Scientist: The binder covers a long, mostly helical face of a Listeria DUF3958 family protein, with aromatic and aliphatic side chains set among glutamates and glutamines.

The target's sequence is MNEWEKLNTQERVLLEQEDHIRQEIKQLSYIKAQYDSNLREGRNFIHECEQLFHKSDKPYFYQQAMDEFSYESRQAITYLEETEETTYREKKKMEQELNDVMHHKRKLALAAKESNL

The starting design, an 89-residue minibinder, is MDDDDDDEDEEDDDDFLRLLRSLDRLFFALRESLVSRRIESARAEGRELSEEDIQSLVRALVKFTESYVEARASLVRLHRRRRRRRRRR

Structure prediction before any mutation:
């Protein structure tokens, strides 16, 4: 495989990886919205239970359940935010690698044109 | 690359599975603690829940369950996609 063909293959692979990274970024945004919805529905569920059963329960029972749910839900959000940071760093690296490949392709094309003409 | 790349993937999988188990434990504990015990307590007291109260609680439980299942499935798919992308070919 000649150098031009190697660079074309590298470019194709990098473009595919870039597309996958873009899809992951969209997924991350969507998952954060899904966990926000789950937090809302979980709080509503705890509230509905409180409305039906609070007279039978000890003080602070539903407040404690709400606090525990919120705490664990925050851990999922933290995971997603850390994943977003990693994904954006990977995107920047991919963009630089693609720029390098395209720069090399331009150099080869110029060299071939000067040699052929 | 080498064994170090495989070790990092295994550690990432372990951390992800630990998070997932923690979330599952919380979700099922909340349902069991809040619904099962309370329904049993109401039955033991001979108290009747109205049809509207039951329907409202069931709707809230279904919405909470559906949102959790959807979010969890999306999280698993993301993890699998990221793992595949990070592998060398």
């Amino acid at each position: 495989m000649n150098e031009w063909e190697k660079l074309n293959t590298q470019e194709r692979v990098l473009l595919e990886q870039e597309d996958h990274i873009r899809q992951e970024i969209k997924q991350l945004s969507y998952i954060k919205a899904q966990y926000d919805s789950n937090l809302r529905e979980g709080r509503n569920f705890i509230h509905e239970c409180e409305q039906l059963f609070h007279k039978s329960d000890k003080p602070y029972f539903y407040q404690q359940a709400m606090d525990e749910f919120s705490y664990e839900s925050r851990q999922a959000i933290t995971y997603l935010e850390e994943t977003e940071e990693t994904t954006y760093r990977e995107k920047k690296k991919m963009e630089q690698e693609l720029n390098d490949v395209m720069h090399h392709k331009r150099k080869l094309a110029l060299a071939a044109k000067e040699s052929n003409l | 690359m080498d064994d170090d790349d495989d070790d990092e993937d295994e550690e990432d999988d372990d951390d992800f599975l630990r998070l997932l188990r923690s979330l599952d434990r919380l979700f099922f504990a909340l349902r069991e603690s809040l619904v099962s015990r309370r329904i049993e307590s109401a039955r033991a007291e001979g108290r009747e829940l109205s049809e509207e109260d039951i329907q409202s609680l069931v709707r809230a439980l279904v919405k909470f369950t559906e949102s959790y299942v959807e979010a969890r499935a999306s999280l698993v798919r993301l993890h699998r996609r990221r793992r595949r992308r990070r592998r060398r070919r």

Colleague: It lays two helices along that face. All the structures and binding effects we discuss are computed predictions, not measurements. Each variant makes swaps in the binder and is compared with the template, the best design so far.

Scientist: Take Ala60Ile with Arg85Ile. In the second helix, Ala60 rests on the target's Phe45 and Glu48, while Arg85 touches its Ile21 and forms salt bridges with its Glu24 and Glu90.

Colleague: That variant ranks far worse, and no reliable bound arrangement emerges. Isoleucine may crowd the space alanine fills, and it cannot pair with glutamates as arginine does. Either swap could be responsible.

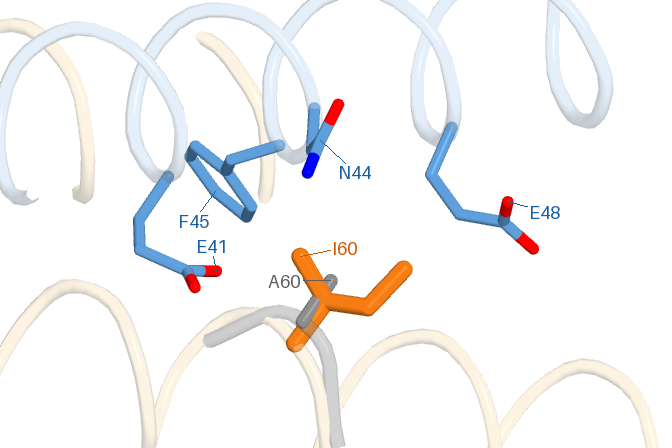
Ala60Ile near target Phe45 and Glu48, with the old side chain gray, the new one orange and target residues blue. Only one of the repeated predictions is pictured each time, with dashes for its possible hydrogen bonds; the discussion ignores those that don't recur across predictions.

Scientist: What about Ser56Tyr, Ala71Met and Arg85Lys? Ser56 hydrogen-bonds to target Glu48, Ala71 sits against target Gln34, and Arg85 has those salt bridges.

Colleague: It is expected to be a much weaker binder. Lys85 keeps both bridges but leaves target Ile21, Tyr56 trades the hydrogen bond for packing, and Met71 meets target Tyr35 instead of Gln34. Two small residues grow at once, so crowding is plausible.

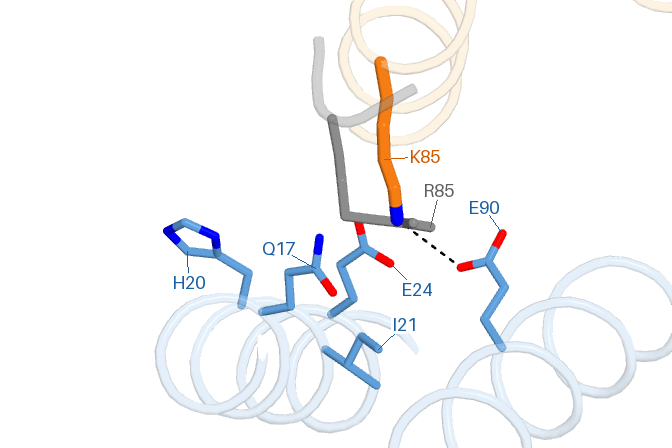
Arg85Lys with target Ile21, Glu24 and Glu90.

Scientist: And Phe16Met with Ala71Ser? Phe16, in the first helix, lies on target Tyr79, and Ala71 on target Gln34.

Colleague: The pair is predicted to be strongly deleterious. Met16 still reaches Tyr79, and Ser71 shifts to target Tyr35. Losing an aromatic partner for Tyr79 may hurt, or position 71 may need something both small and nonpolar. The starting design remains the template.

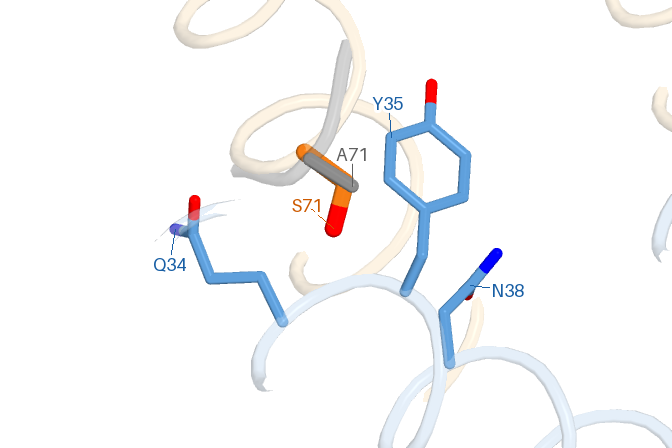
Ala71Ser beside target Gln34, Tyr35 and Asn38.

Scientist: Then Arg37Gln and Leu78Phe. Arg37 has no lasting contact, while Leu78 nestles among the target's Glu24, Gln27, Leu28 and Ile31.

Colleague: This is a better predicted binder and becomes the template. Phe78 keeps all four neighbors and adds target Thr83, and binder Arg82 gains a salt bridge to target Glu90. Gln37 makes no steady contact, so fuller packing by the ring is the likelier explanation, though the swaps aren't separated.

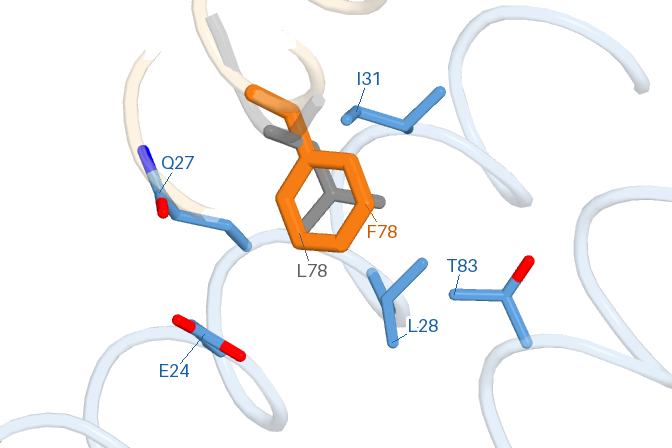
Leu78Phe among target Glu24, Gln27, Leu28, Ile31 and Thr83.

Scientist: How do Leu26Asn and Phe64Lys fare? Leu26 touches target Phe69 and Glu72. Phe64 lies against the target's Glu41, Gly42, Phe45 and Phe69, with a backbone hydrogen bond to its Asn38.

Colleague: The variant ranks far worse, with no dependable placement on the target. Both swaps take hydrophobic cover from Phe69, and lysine would put a charge between two aromatic rings, which is probably costly.

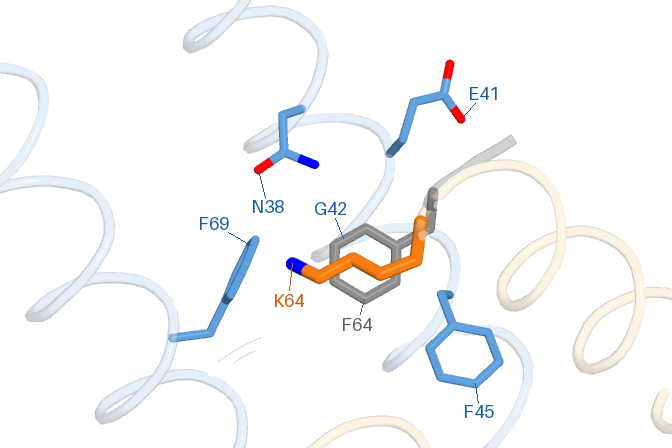
Phe64Lys laid onto the earlier design's pose, with target Gly42, Phe45 and Phe69.

Scientist: Suppose Leu26Asn comes with Arg82Lys instead. Arg82 bridges to target Glu24 and Glu90, touches target Thr83 and hydrogen-bonds to target Thr87.

Colleague: That is expected to be a stronger binder, and both swaps carry forward. Asn26 stays against target Glu72 and hydrogen-bonds to target Ser73, while binder Ser22 moves its hydrogen bond to target Gln75. Lys82 merely leans on Glu24. The new polar pairings may outweigh the lost bridges. Since Asn26 is acceptable here, Phe64Lys looks like the main problem in the previous variant.

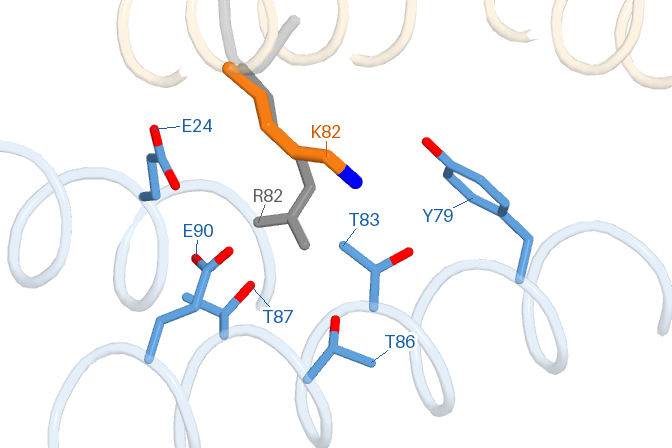
Arg82Lys near target Glu24, Tyr79, Thr83 and Glu90.

Scientist: Consider Leu30Phe and Tyr68Gln. Leu30 contacts the target's Ile46 and Phe69, and Tyr68 rests on its Asn38.

Colleague: Together they are predicted to be deleterious. Phe30 leaves Ile46 for target Ala65 and Glu68, keeping Phe69. Gln68 hydrogen-bonds to Asn38, but binder Phe64 loses its hold on that residue. The ring may be too large at 30, or missed at 68.

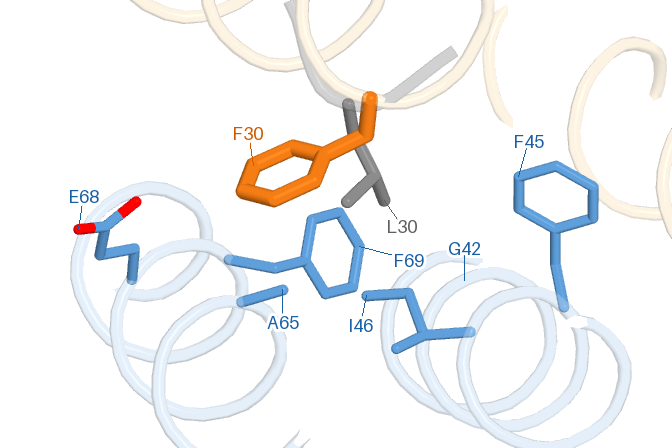
Leu30Phe among target Ile46, Ala65, Glu68 and Phe69.

Scientist: What of Leu30Thr, Ser33Lys and Arg38Asn? Leu30 is on target Ile46 and Phe69, and Ser33 grazes target Phe61. Arg38 touches the target's Phe53 and Phe61 and pairs with its Asp57.

Colleague: This variant ranks better and takes over as the template. Thr30 keeps both contacts with less bulk. Lys33 lies along Phe61 and forms a salt bridge with target Glu68, while Asn38 gives up Asp57 and settles on target Cys49 and Phe53. Binder Gln37 now meets Phe61, and binder Glu40 pairs with target Lys58. The first helix may seat better, though no single swap can take the credit.

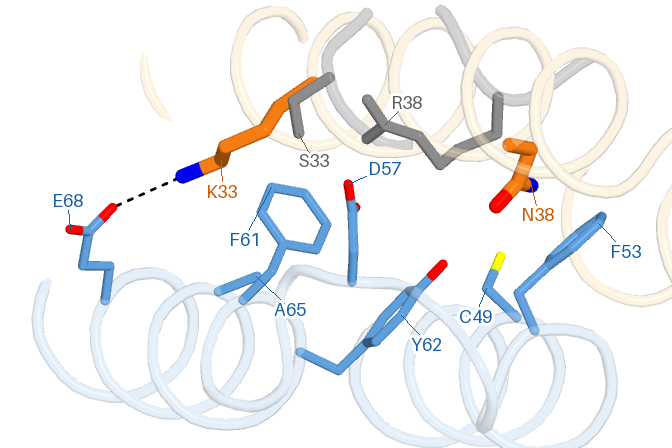
Arg38Asn and Ser33Lys with target Cys49, Phe53, Asp57, Phe61 and Glu68.

Scientist: Now Ser41Ile and Arg47Trp. Ser41 touches target Phe53, and Arg47, in the binder's loop, hydrogen-bonds to the backbone of target Leu52.

Colleague: The predicted effect is neutral, so the template stays. Ile41 adds target Ser56 and Tyr62, but Trp47 finds no stable partner, and binder Glu40 loses its salt bridge. The gains and losses may cancel.

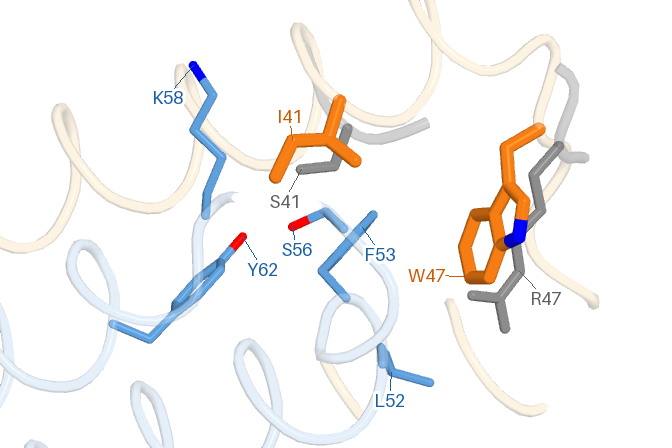
Ser41Ile and Arg47Trp near target Leu52, Phe53, Ser56 and Tyr62.

Scientist: And Glu45Gln with Asp53Glu? Glu45 only brushes the target's Phe53, Lys55 and Ser56, and Asp53 contacts its Leu52.

Colleague: It ranks about level with the template. Gln45 hydrogen-bonds to the backbone of Lys55, and Glu53 stays on Leu52. A hydrogen bond at the edge of a site competes with water, which may explain the small return.

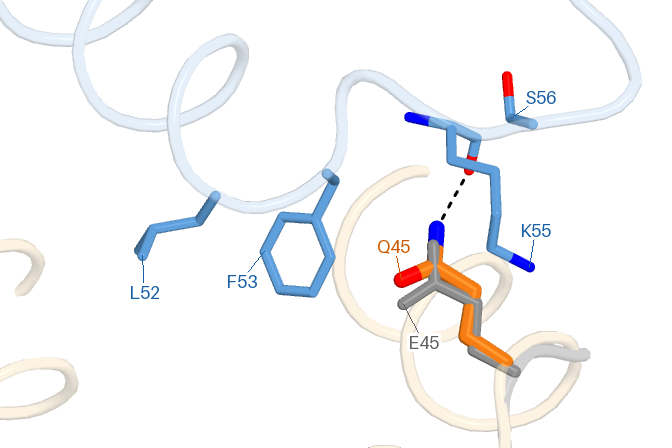
Glu45Gln beside target Phe53, Lys55 and Ser56.

Scientist: How about Leu49Gln and Leu61Ile? Leu49 reaches from the loop to target Phe53, and Leu61 lies on target Phe45.

Colleague: Predicted binding is essentially unchanged. Both new residues keep the same partners. Isoleucine preserves the hydrophobic character at 61, and glutamine's methylene groups can presumably stand in for leucine at 49.

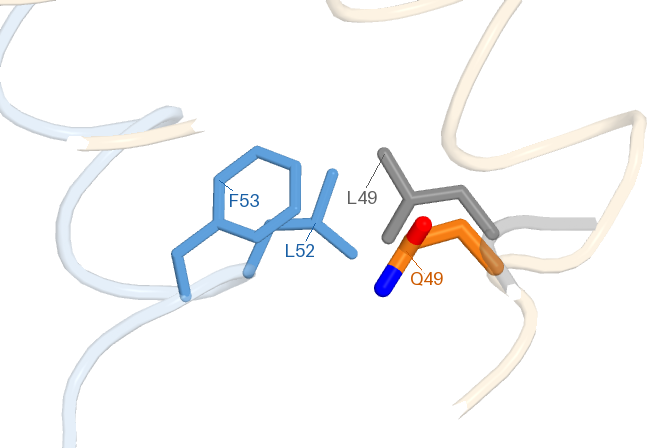
Leu49Gln next to target Leu52 and Phe53.

Scientist: Take Lys63Gln and Phe78Tyr. Lys63 leans on target Glu41, and Phe78 fills the site between target Glu24, Gln27, Leu28, Ile31 and Thr83.

Colleague: These are predicted to be neutral. Gln63 keeps its contact, and Tyr78 keeps the packing while adding a hydrogen bond to Glu24. Binder Arg85, however, stops packing on Glu24 and target Ile21, perhaps offsetting that bond. Either ring seems to fit.

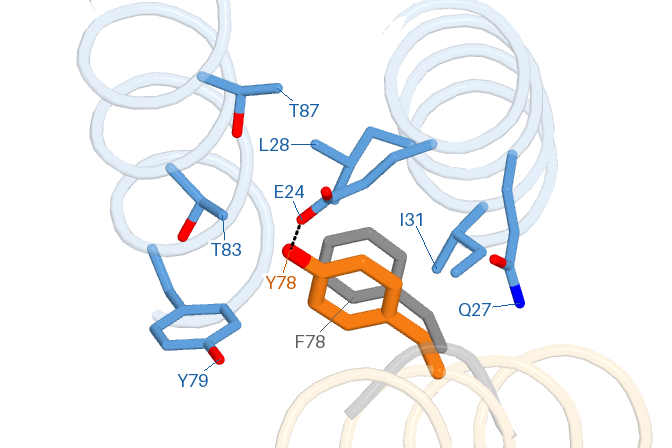
Phe78Tyr among target Glu24, Gln27, Leu28, Ile31 and Thr83.

Scientist: What happens with Ser41Tyr and Glu45Asp? Ser41 is on target Phe53, and Glu45 skims the neighboring target loop.

Colleague: The variant is expected to be neither stronger nor weaker. Tyr41 spreads over the target's Phe53, Lys55, Lys58 and Tyr62, and Asp45 pairs with Lys55. Binder Glu40 loses its bridge to Lys58, so this may just exchange one surface ion pair for another.

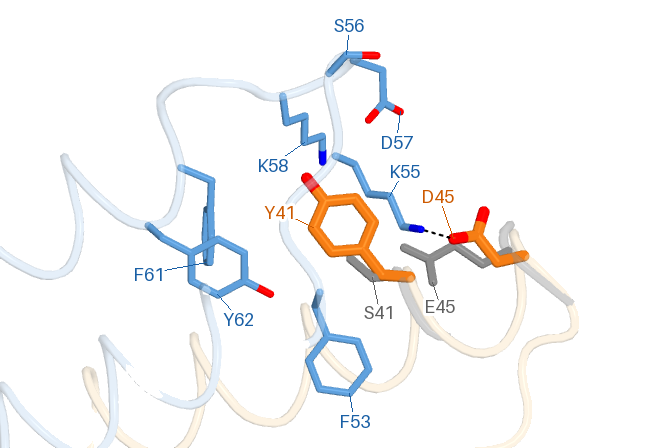
Ser41Tyr and Glu45Asp with target Phe53, Lys55, Lys58 and Tyr62.

Scientist: Then Arg47Met with Arg72Leu. Arg47 bonds to the backbone of target Leu52, while Arg72 has only a glancing contact with target Tyr35.

Colleague: That gives a poorer predicted binder. Met47 rests on target Phe53, Leu72 has no steady partner, and binder Leu19 and Ser22 both let go of target Gln75. Arg47's bond was lost without a net penalty in the tryptophan variant, so I suspect Arg72Leu, though its own contacts don't show why.

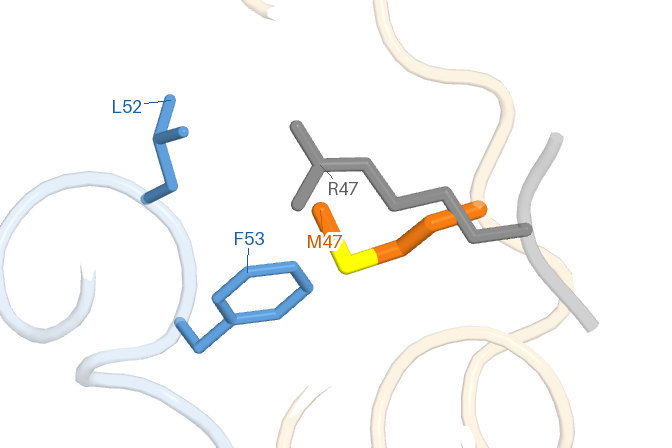
Arg47Met near target Leu52 and Phe53.

Scientist: And Leu49Tyr with Lys82Tyr? Leu49 touches target Phe53, and in this template Lys82 hydrogen-bonds to target Tyr79.

Colleague: It ranks much the same. Tyr49 stays on Phe53, and Tyr82 exchanges the hydrogen bond for packing on target Thr83. Both positions appear to accept quite different side chains.

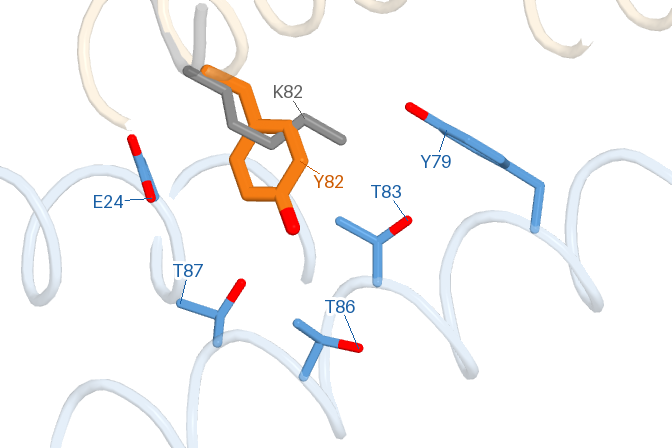
Lys82Tyr near target Glu24, Tyr79 and Thr83.

Scientist: Consider Leu49Gln together with Tyr68Met. The old residues lie on the target's Phe53 and Asn38, respectively.

Colleague: This one is expected to be a weaker binder. Gln49 holds Phe53, but Met68 hardly reaches Asn38, and the first helix again loses target Gln75. Gln49 appeared earlier in a neutral variant, so suspicion falls on Tyr68Met. Both variants that remove the ring at 68 rank worse.

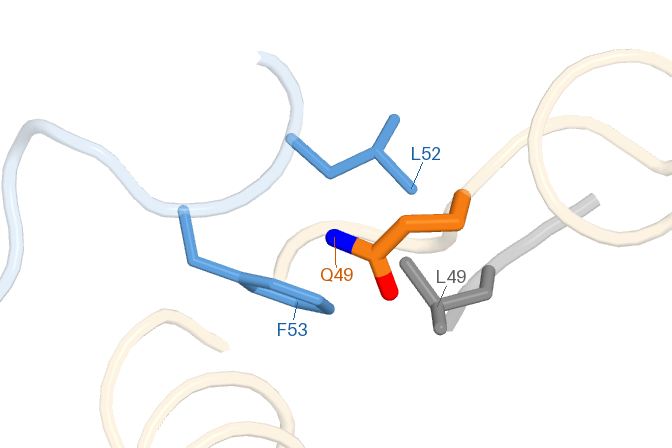
Leu49Gln beside target Leu52 and Phe53.

Scientist: What about Ser41Tyr, Glu45Gln and Tyr68Phe? Ser41 contacts target Phe53, Glu45 brushes the target's loop, and Tyr68 is on target Asn38.

Colleague: The combination is predicted to be neutral. Tyr41 covers target Phe53 and Ser56, and Gln45 just grazes target Lys55. Phe68 makes as little contact with Asn38 as methionine does, so contacts don't explain the difference. The ring itself may matter more than its hydroxyl.

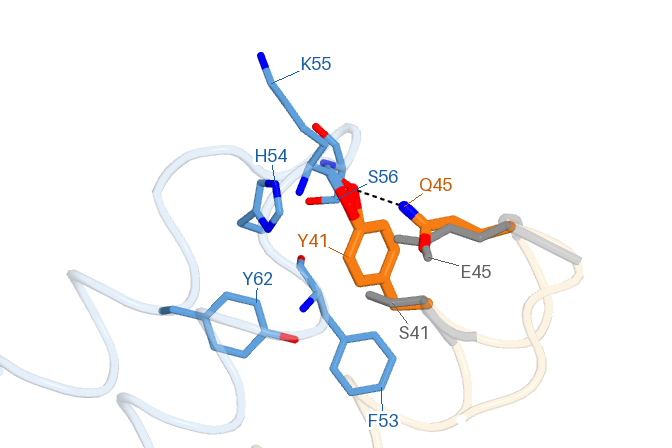
Ser41Tyr and Glu45Gln near target Phe53, Lys55 and Ser56.

Scientist: Take Glu45Asp, Leu57Met and Glu70Ala. Glu45 skims the target's loop, Leu57 packs against its Glu48, Cys49 and Leu52, and Glu70 scarcely meets its Gln34.

Colleague: The ranking hardly moves. Asp45 has no lasting contact, Met57 keeps Cys49 and Leu52, and Ala70 stays marginal. Hydrophobic cover survives at 57, and the other two positions probably contribute little.

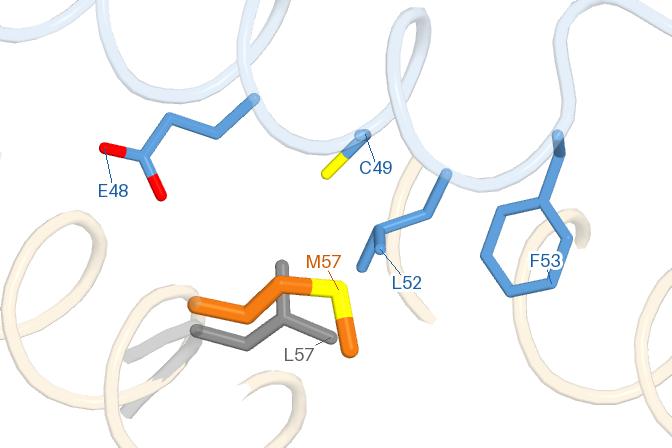
Leu57Met among target Glu48, Cys49, Leu52 and Phe53.

Scientist: Which design comes out best overall?

Colleague: The template carrying Leu26Asn, Leu30Thr, Ser33Lys, Arg37Gln, Arg38Asn, Leu78Phe and Arg82Lys. It ranks far better than the starting design, and its interface is modelled with confidence.

Its sequence is MDDDDDDEDEEDDDDFLRLLRSLDRNFFATREKLVSQNIESARAEGRELSEEDIQSLVRALVKFTESYVEARASLVRFHRRKRRRRRRR

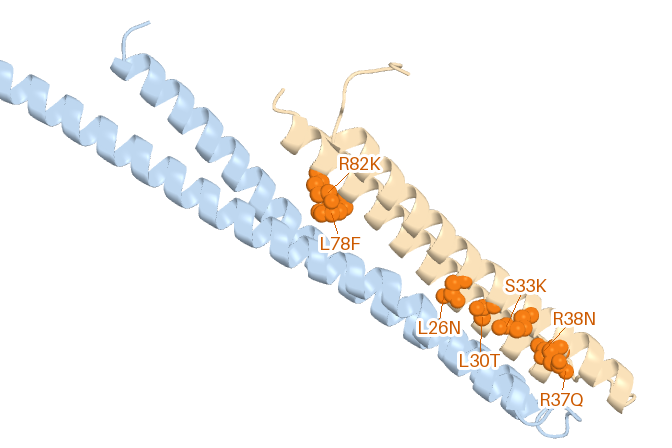
The whole final complex, with the target pale blue, the binder pale orange and side chains that differ from the start as orange spheres.

Scientist: So what does this target want from a binder?

Colleague: The predictions favor a hydrophobic center, with binder Phe64 against the target's Phe45 and Phe69, and binder Leu34, Ala60 and Leu61 around Phe45. They favor an aromatic ring at binder position 78, beside target Leu28 and Ile31, and another at 68. Along the first helix, they favor compact polar residues at 26, 30 and 38, and a lysine at 33 that reaches target Glu68. The best design also keeps binder Arg85 paired with target Glu24 and Glu90.

Because the swaps come in groups, the cautions are inferences. Avoid a charge at binder position 64, extra bulk at 30, 56 or 60, and replacing binder Phe16, Ala71, Arg72 or Arg85. Binder positions 41, 45 and 49 accept varied side chains, but added contacts there bring no predicted gain.